# Fitting a nanobody to a loop-rich site on a DUF433 protein

The site on this DUF433 domain-containing protein from Phenylobacterium sp. consists mostly of loops, where charged side chains lie among hydrophobic ones and exposed backbone. A binder must cover the nonpolar patches while replacing the hydrogen bonds that polar groups otherwise make with water. All structures and outcomes here are computed, so the effects are plausible predictions that no measurement has verified.

Target sequence: MPHDRIDINPRVMAGKPVIKGTRIPVEHLVRECAHGPPEWVAEQYDGLTADDVRAALAYAADHLNANRPSHAAE

Starting nanobody: QVQLQESGGGLVQAGGSLRLSCAVSGSTSSIDIVGWYRQAPGKQREFVASIFDDGTTKYRDSVKGRFTISRDNAKNTVYLQMNSLKPEDTAVYYCNAGSGVYSRRKGSDGYWGQGTQVTVSS

Structure prediction before any mutation:
């Protein structure tokens, strides 16, 4: 699977995509990247690597169309 | 209120093993993550491993394959099995328990134990 570092479980963070082994939502990491590069963002969280942050960005990019306003998803 | 009690530290030869325990007691309904951190003299406290109540784990890269975190739900106890110990693993090991919206570097929103010394001699 192209998103091996991402986990989706309805019982975790209401089904939001998170980094595997954490409860850090992909969307949160994407927002953090507005403030610094993946290396800097990863340093703010225990057990997170720059590759985890880059995986969050890749996941978000691949799923932009799935969150179009006409979908039920929010 | 939550209390954490670490045990299992000690002096061990390089290549040896230790198992640390963290007993969690008190008002634990809001606790869903337990982690191990360590601090060597003159260094910042660093993340070692964490486990969520559903069994999901994460490890610092330098300990992967050597350390295993596990949980005994019946005893409200989290273990850190440390194998193939190296002198650089020498530190005071702390247990931290909290409500895990995030696995933050500091773990500052949770409860901390008193720490247990691990010393690995060559």

Numbering runs sequentially along each chain and follows no antibody scheme. Each candidate mutates the working design, the best nanobody so far.

## 1. Ser30Gly

Ser30, in CDR1, has no steady contact with the target. With Ser30Gly in place, the binder is predicted to bind about as readily as before. The candidate's pose is uncertain, so contacts offer no explanation, and the mutation is not retained.

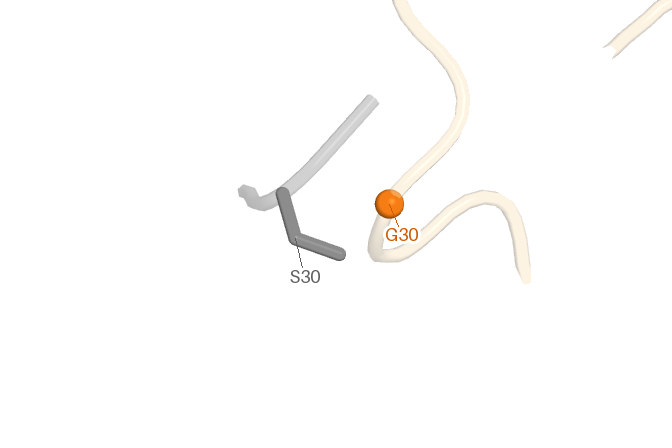
Ser30Gly has no target residue near enough to draw; in these close-ups the old side chain is gray, the new one orange and target residues blue. Here and below, any dashes link polar atoms that lie close in one sampled model; the description keeps to bonds found in a majority of the models.

## 2. Thr57Gly

Thr57, in CDR2, only grazes target Gly21. The Thr57Gly variant is expected to be about equally able to bind. Glycine keeps that faint contact, while binder Thr56 loses its packing against Gly21 and binder Tyr102 its hydrogen bond to target His28. Neither interaction seems essential here. The working design is unchanged.

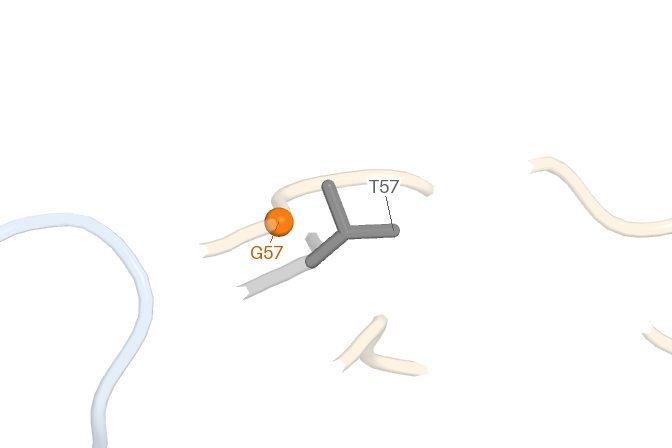
Thr57Gly is shown, with no target residue close enough to include.

## 3. Ser103Gly

Ser103, in CDR3, lightly contacts target Tyr45. With Ser103Gly, predicted binding improves greatly, and this candidate becomes the working design.

Gly103 itself only brushes target Arg23, Ile24 and Tyr45, but its neighbors rearrange. Binder Val101 and Tyr102 now rest against target Met13, and Tyr102 forms a backbone-to-backbone hydrogen bond with Arg23, giving up its Ile24 packing and His28 hydrogen bond. Glycine's small size and conformational freedom probably let the loop settle into this fit.

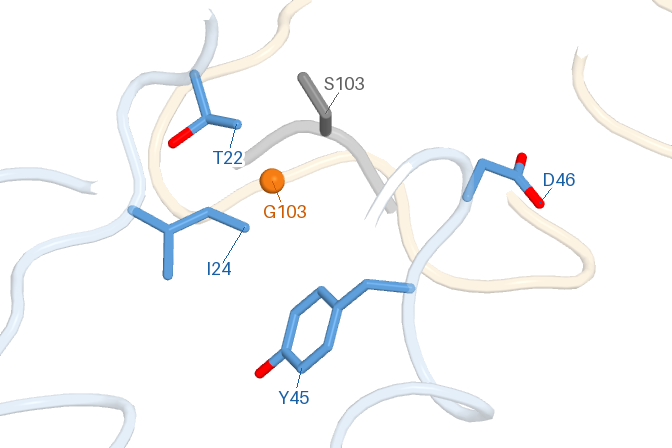
Ser103Gly is shown with target Thr22, Ile24, Tyr45 and Asp46.

## 4. Phe52Pro, Arg105Ser and Lys106Asn

Phe52, in CDR2, lies against target Thr22 and Arg23. In CDR3, Arg105 forms a salt bridge with target Glu32 and both hydrogen-bonds and packs with Tyr45, while Lys106 skims Glu43 and Asp46.

Together, the three mutations make predicted binding much weaker and are discarded. No reliable pose emerges. Losing an aromatic ring, constraining the backbone with proline or removing positive charge near acidic residues could each contribute, but their effects cannot be separated.

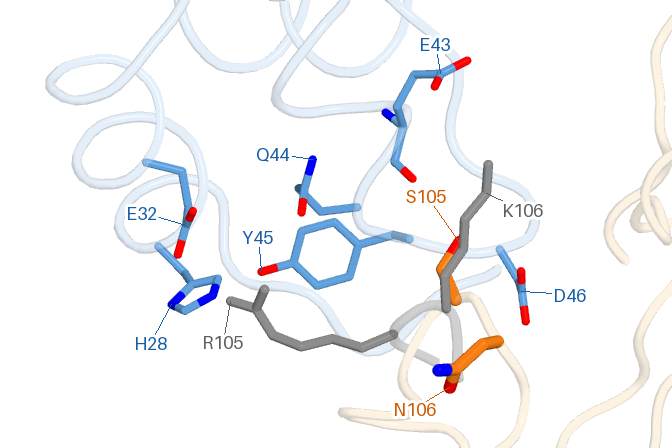
Arg105Ser and Lys106Asn are overlaid on the earlier pose, with target His28, Glu32 and Glu43 through Asp46.

## 5. Thr56Arg, Tyr102Leu and Lys106Ile

Thr56, in CDR2, sits against target Gly21. Tyr102 covers target Met13, Pro25 and His28 and bonds to the Arg23 backbone, while Lys106 is marginally in contact with Glu43 and Asp46.

Carrying all three mutations, the binder is predicted to bind far less readily, and the working design stands. The model cannot place this candidate with confidence. Leucine may cover too little of the tyrosine's patch, and arginine may be repelled by target Arg23, but no single mutation can be blamed.

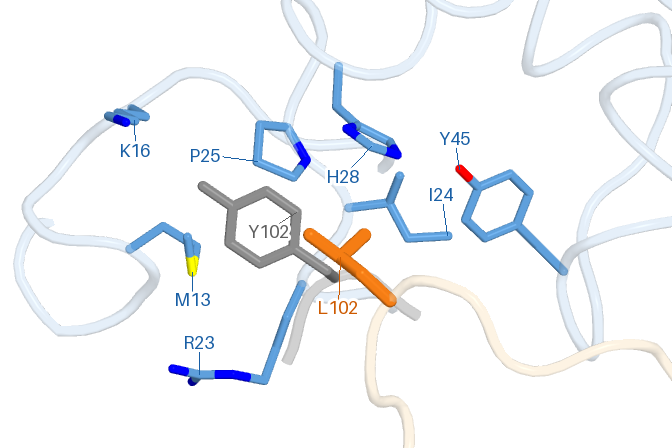
Tyr102Leu is shown among target Met13, Lys16, Arg23, Ile24, Pro25, His28 and Tyr45.

## 6. Arg104Leu

Arg104, in CDR3, packs against target Asp46, and their backbones share a hydrogen bond. The Arg104Leu variant is expected to be much less able to bind and is dropped. It has no dependable pose. Leucine could in principle keep the backbone bond, so the likely problem is a branched, nonpolar group replacing a flexible, positive one beside a carboxylate.

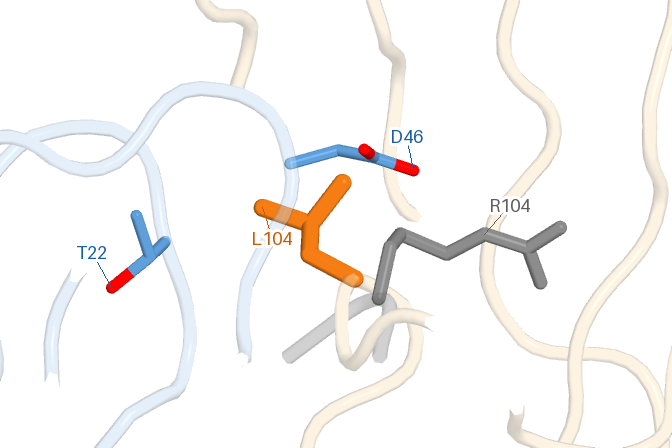
Arg104Leu is shown with target Thr22 and Asp46.

## 7. Tyr102Val

This candidate changes only Tyr102, which spans target Met13, Pro25 and His28 and bonds to the Arg23 backbone. Relative to the working design, predicted binding deteriorates sharply, so tyrosine stays. The pose is unresolved, but valine is probably too short to cover the same surface.

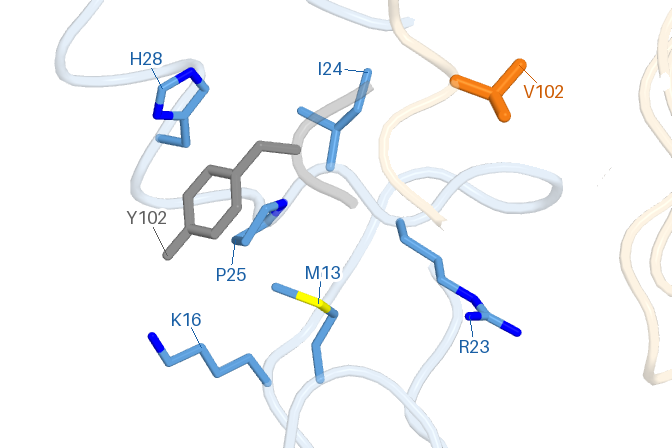
Tyr102Val is overlaid on the earlier pose, with target Met13, Lys16, Arg23, Ile24, Pro25 and His28.

## 8. Phe52Val

The Phe52 ring rests against target Thr22 and Arg23. Phe52Val makes modelled binding much weaker and is not kept.

Valine contacts Gly21 and Thr22 but no longer packs with Arg23. Binder Thr56 trades its Gly21 packing for a hydrogen bond to that residue's backbone, and binder Lys58 loses its bond to the target Gly47 backbone. Like charges also approach: binder Asp54 nears target Asp7, and Lys58 nears target Arg5. The ring may therefore both cover Arg23 and hold CDR2 in position.

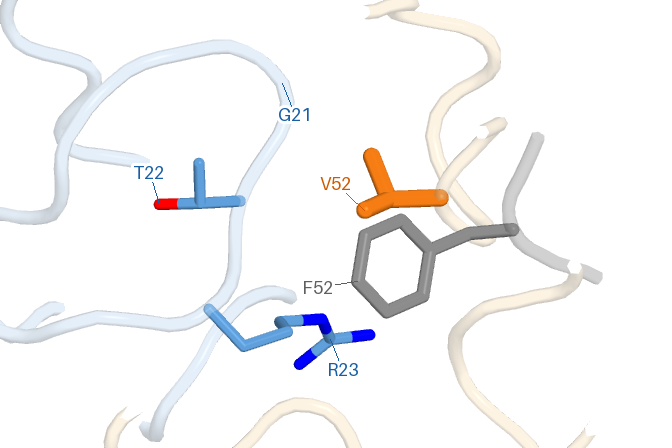
Phe52Val is shown with target Gly21, Thr22 and Arg23.

## 9. Thr56Ser

Thr56 packs against target Gly21. With Thr56Ser, the binder is predicted to bind more readily, and this candidate becomes the working design. Serine only brushes Gly21 and Arg23, while binder Phe52 extends its packing to Gly21. Removing the threonine methyl group plausibly lets the ring sit closer to this target loop.

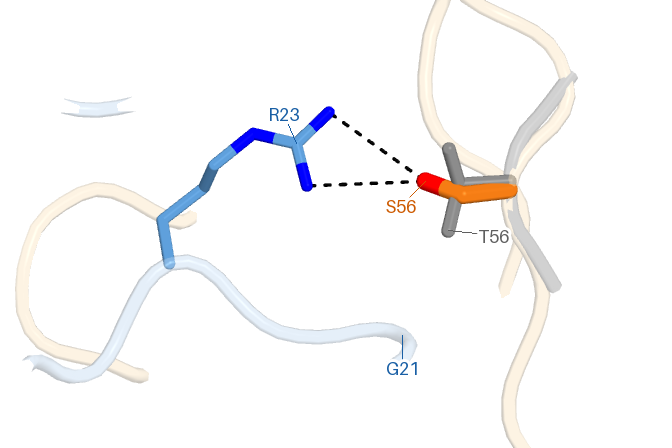
Thr56Ser is shown with target Gly21 and Arg23.

## 10. Arg105Phe

In the current working design, Arg105 lies along target Gln44 and hydrogen-bonds to it. The Arg105Phe variant is expected to be far less able to bind and is set aside.

The ring rests against target Tyr45 instead. Binder Val101 loses its Met13 packing, and the backbones of binder Tyr102 and Lys106 lose their hydrogen bonds to Arg23 and Asp46, respectively. In this sequence context, the ring's placement appears to unseat CDR3.

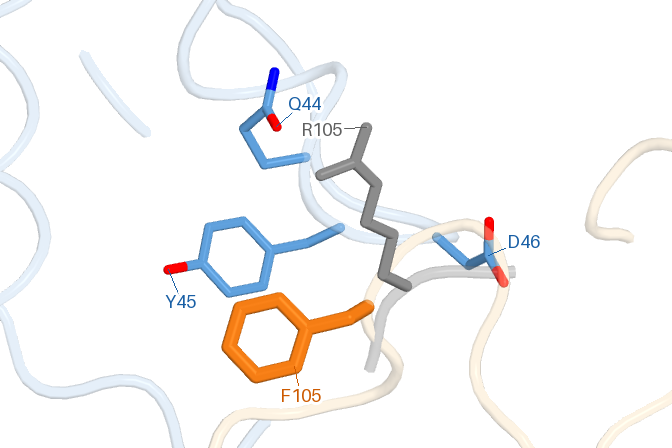
Arg105Phe is shown with target Gln44, Tyr45 and Asp46.

## 11. Gly107Val

Gly107, in CDR3, hydrogen-bonds through its backbone to target Asp46. With Gly107Val, computed binding deteriorates severely, and glycine is retained. No trustworthy pose is available. A branched side chain may crowd Asp46 or prevent the backbone conformation that this bond requires.

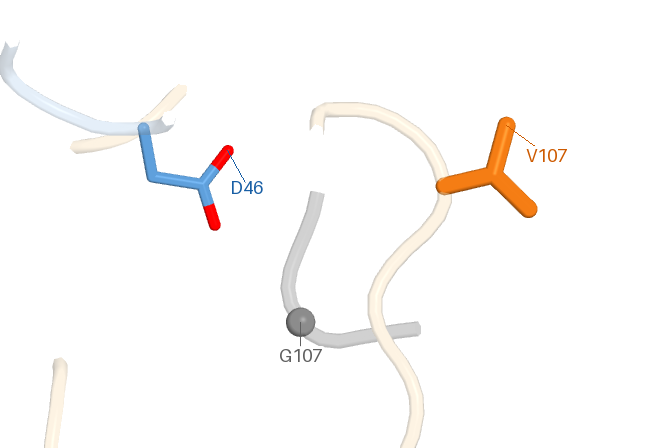
Gly107Val is overlaid on the earlier pose beside target Asp46.

## 12. Val101Tyr

Val101, in CDR3, makes hydrophobic contact with target Met13. Val101Tyr makes predicted binding weaker, so valine remains.

Tyrosine still contacts Met13, but the loop changes farther along. Binder Arg104 and Arg105 lose their packing against Asp46 and Gln44, respectively, and binder Lys106 exchanges its Asp46 bond for interactions with target Glu43 and Gln44. The larger ring seems to shift CDR3 into a less favorable arrangement.

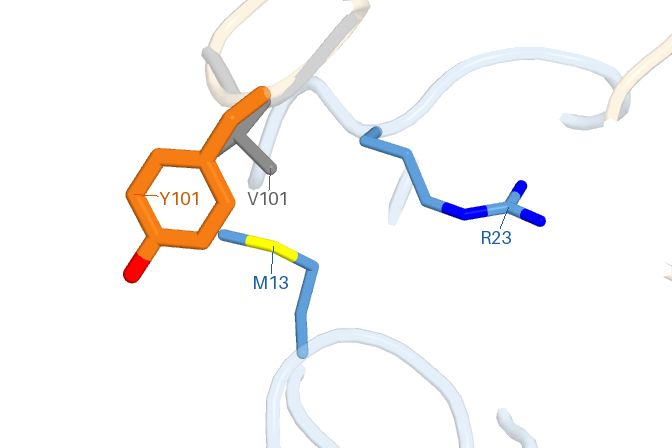
Val101Tyr is shown with target Met13 and Arg23.

## 13. Gly107Ile

Isoleucine here replaces Gly107, whose backbone bonds to target Asp46. So altered, the binder is predicted to bind far less readily, and the mutation is discarded. Its pose cannot be established. Isoleucine, like valine, branches next to the backbone, which suggests that this position lacks the room or the geometry for such residues.

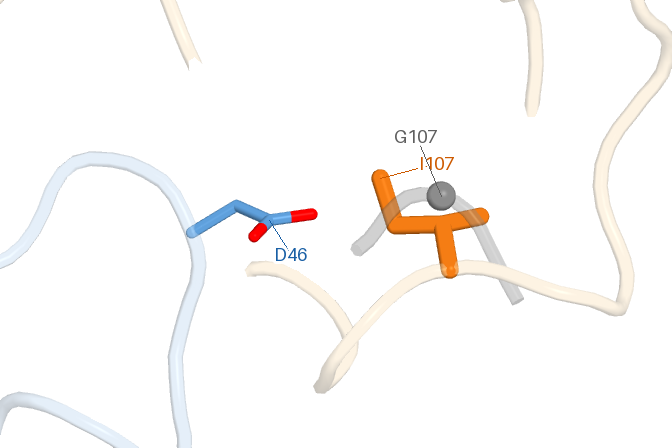
Gly107Ile is shown beside target Asp46.

## 14. Tyr102His

Histidine offers a smaller, more polar ring in place of Tyr102, which contacts target Met13, Pro25 and His28 and the Arg23 backbone. The Tyr102His variant is expected to be much less able to bind and is not adopted.

His102 keeps the Met13 and Pro25 packing and the Arg23 bond but loses His28. Binder residues 104 to 106 change partners as they do with Val101Tyr. Aromaticity alone appears insufficient, and tyrosine's reach probably matters.

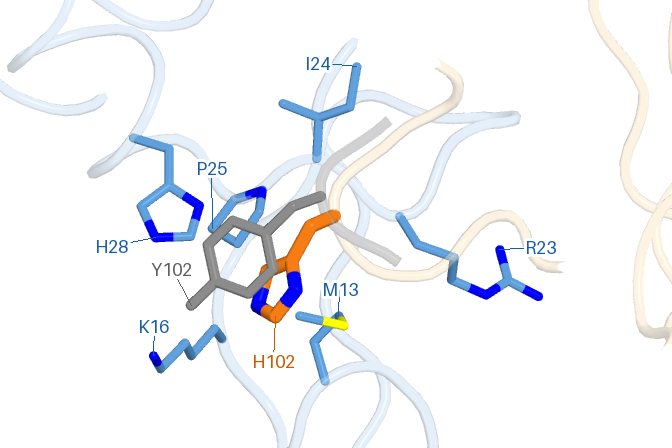
Tyr102His is shown among target Met13, Lys16, Arg23, Ile24, Pro25 and His28.

## 15. Ser30Gly, Thr57Gly and Arg105Phe

Ser30 has no steady target contact, Thr57 grazes target Gly21, and Arg105 packs and hydrogen-bonds with target Gln44. With the three mutations combined, predicted binding improves, and all enter the working design.

Gly30 remains off the interface, and Gly57 still skims Gly21. Phe105 now lies against Gln44 rather than Tyr45, and the CDR3 contacts lost in candidate 10 survive. The glycines, each roughly neutral in the starting design, may allow a fit that accommodates the ring, although the contacts do not show how. The gain belongs to the combination.

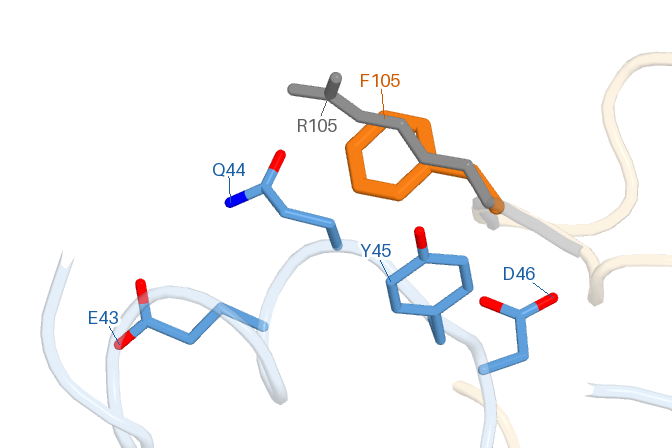
Arg105Phe is shown with target Glu43, Gln44, Tyr45 and Asp46.

## 16. Asp54Tyr

Asp54, in CDR2, forms a salt bridge with target Arg23. Asp54Tyr makes predicted binding much weaker and is not carried forward. The model finds no convincing pose. Tyrosine removes the negative charge and adds bulk, and the lost charge pairing is the likelier cause.

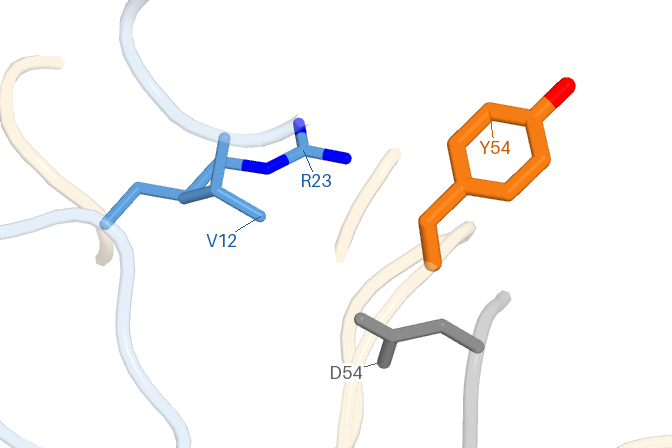
Asp54Tyr is shown with target Val12 and Arg23.

## The final design and what the site favors

The best design is candidate 15, which carries Ser30Gly, Thr56Ser, Thr57Gly, Ser103Gly and Arg105Phe. It is predicted to bind far better than the starting nanobody, with moderate confidence in the modelled interface.

Final nanobody: QVQLQESGGGLVQAGGSLRLSCAVSGSTSGIDIVGWYRQAPGKQREFVASIFDDGSGKYRDSVKGRFTISRDNAKNTVYLQMNSLKPEDTAVYYCNAGSGVYGRFKGSDGYWGQGTQVTVSS

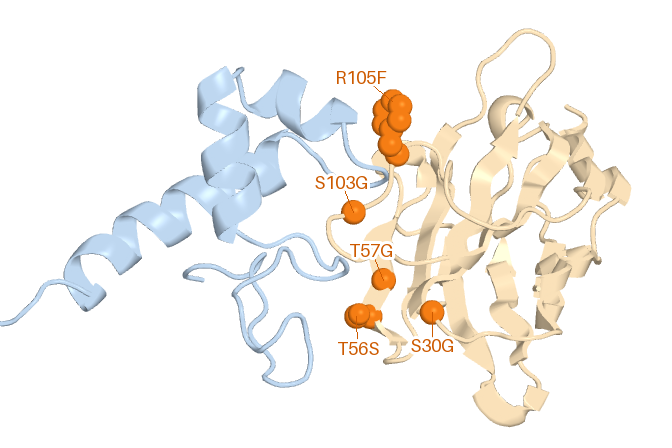
The final complex shows the target in pale blue and the binder in pale orange, with side chains that differ from the start as orange spheres.

Along target Gly21 to Arg23, the predictions favor a broad ring at binder position 52, an acid at 54 and a small serine at 56. Over target Met13, Pro25 and His28, they favor tyrosine at 102, flanked by compact valine at 101 and glycine at 103.

Target Asp46 is the other focus, engaging binder Arg104, the backbones of Lys106 and Gly107, and framework Tyr37 and Phe47. Nearby, binder Lys58 bonds to the target Gly47 backbone and pairs with Asp52. Tyr37, Phe47 and Lys58 are never mutated, so only their modelled contacts support them.

The predictions argue against smaller residues at 52 or 102, a large ring at 101, branched hydrophobic residues at 104 or 107, and loss of the acid at 54. Phenylalanine at 105 is favored only together with the glycines at 30 and 57, where it rests against target Gln44 and leaves the CDR3 backbone bonds intact.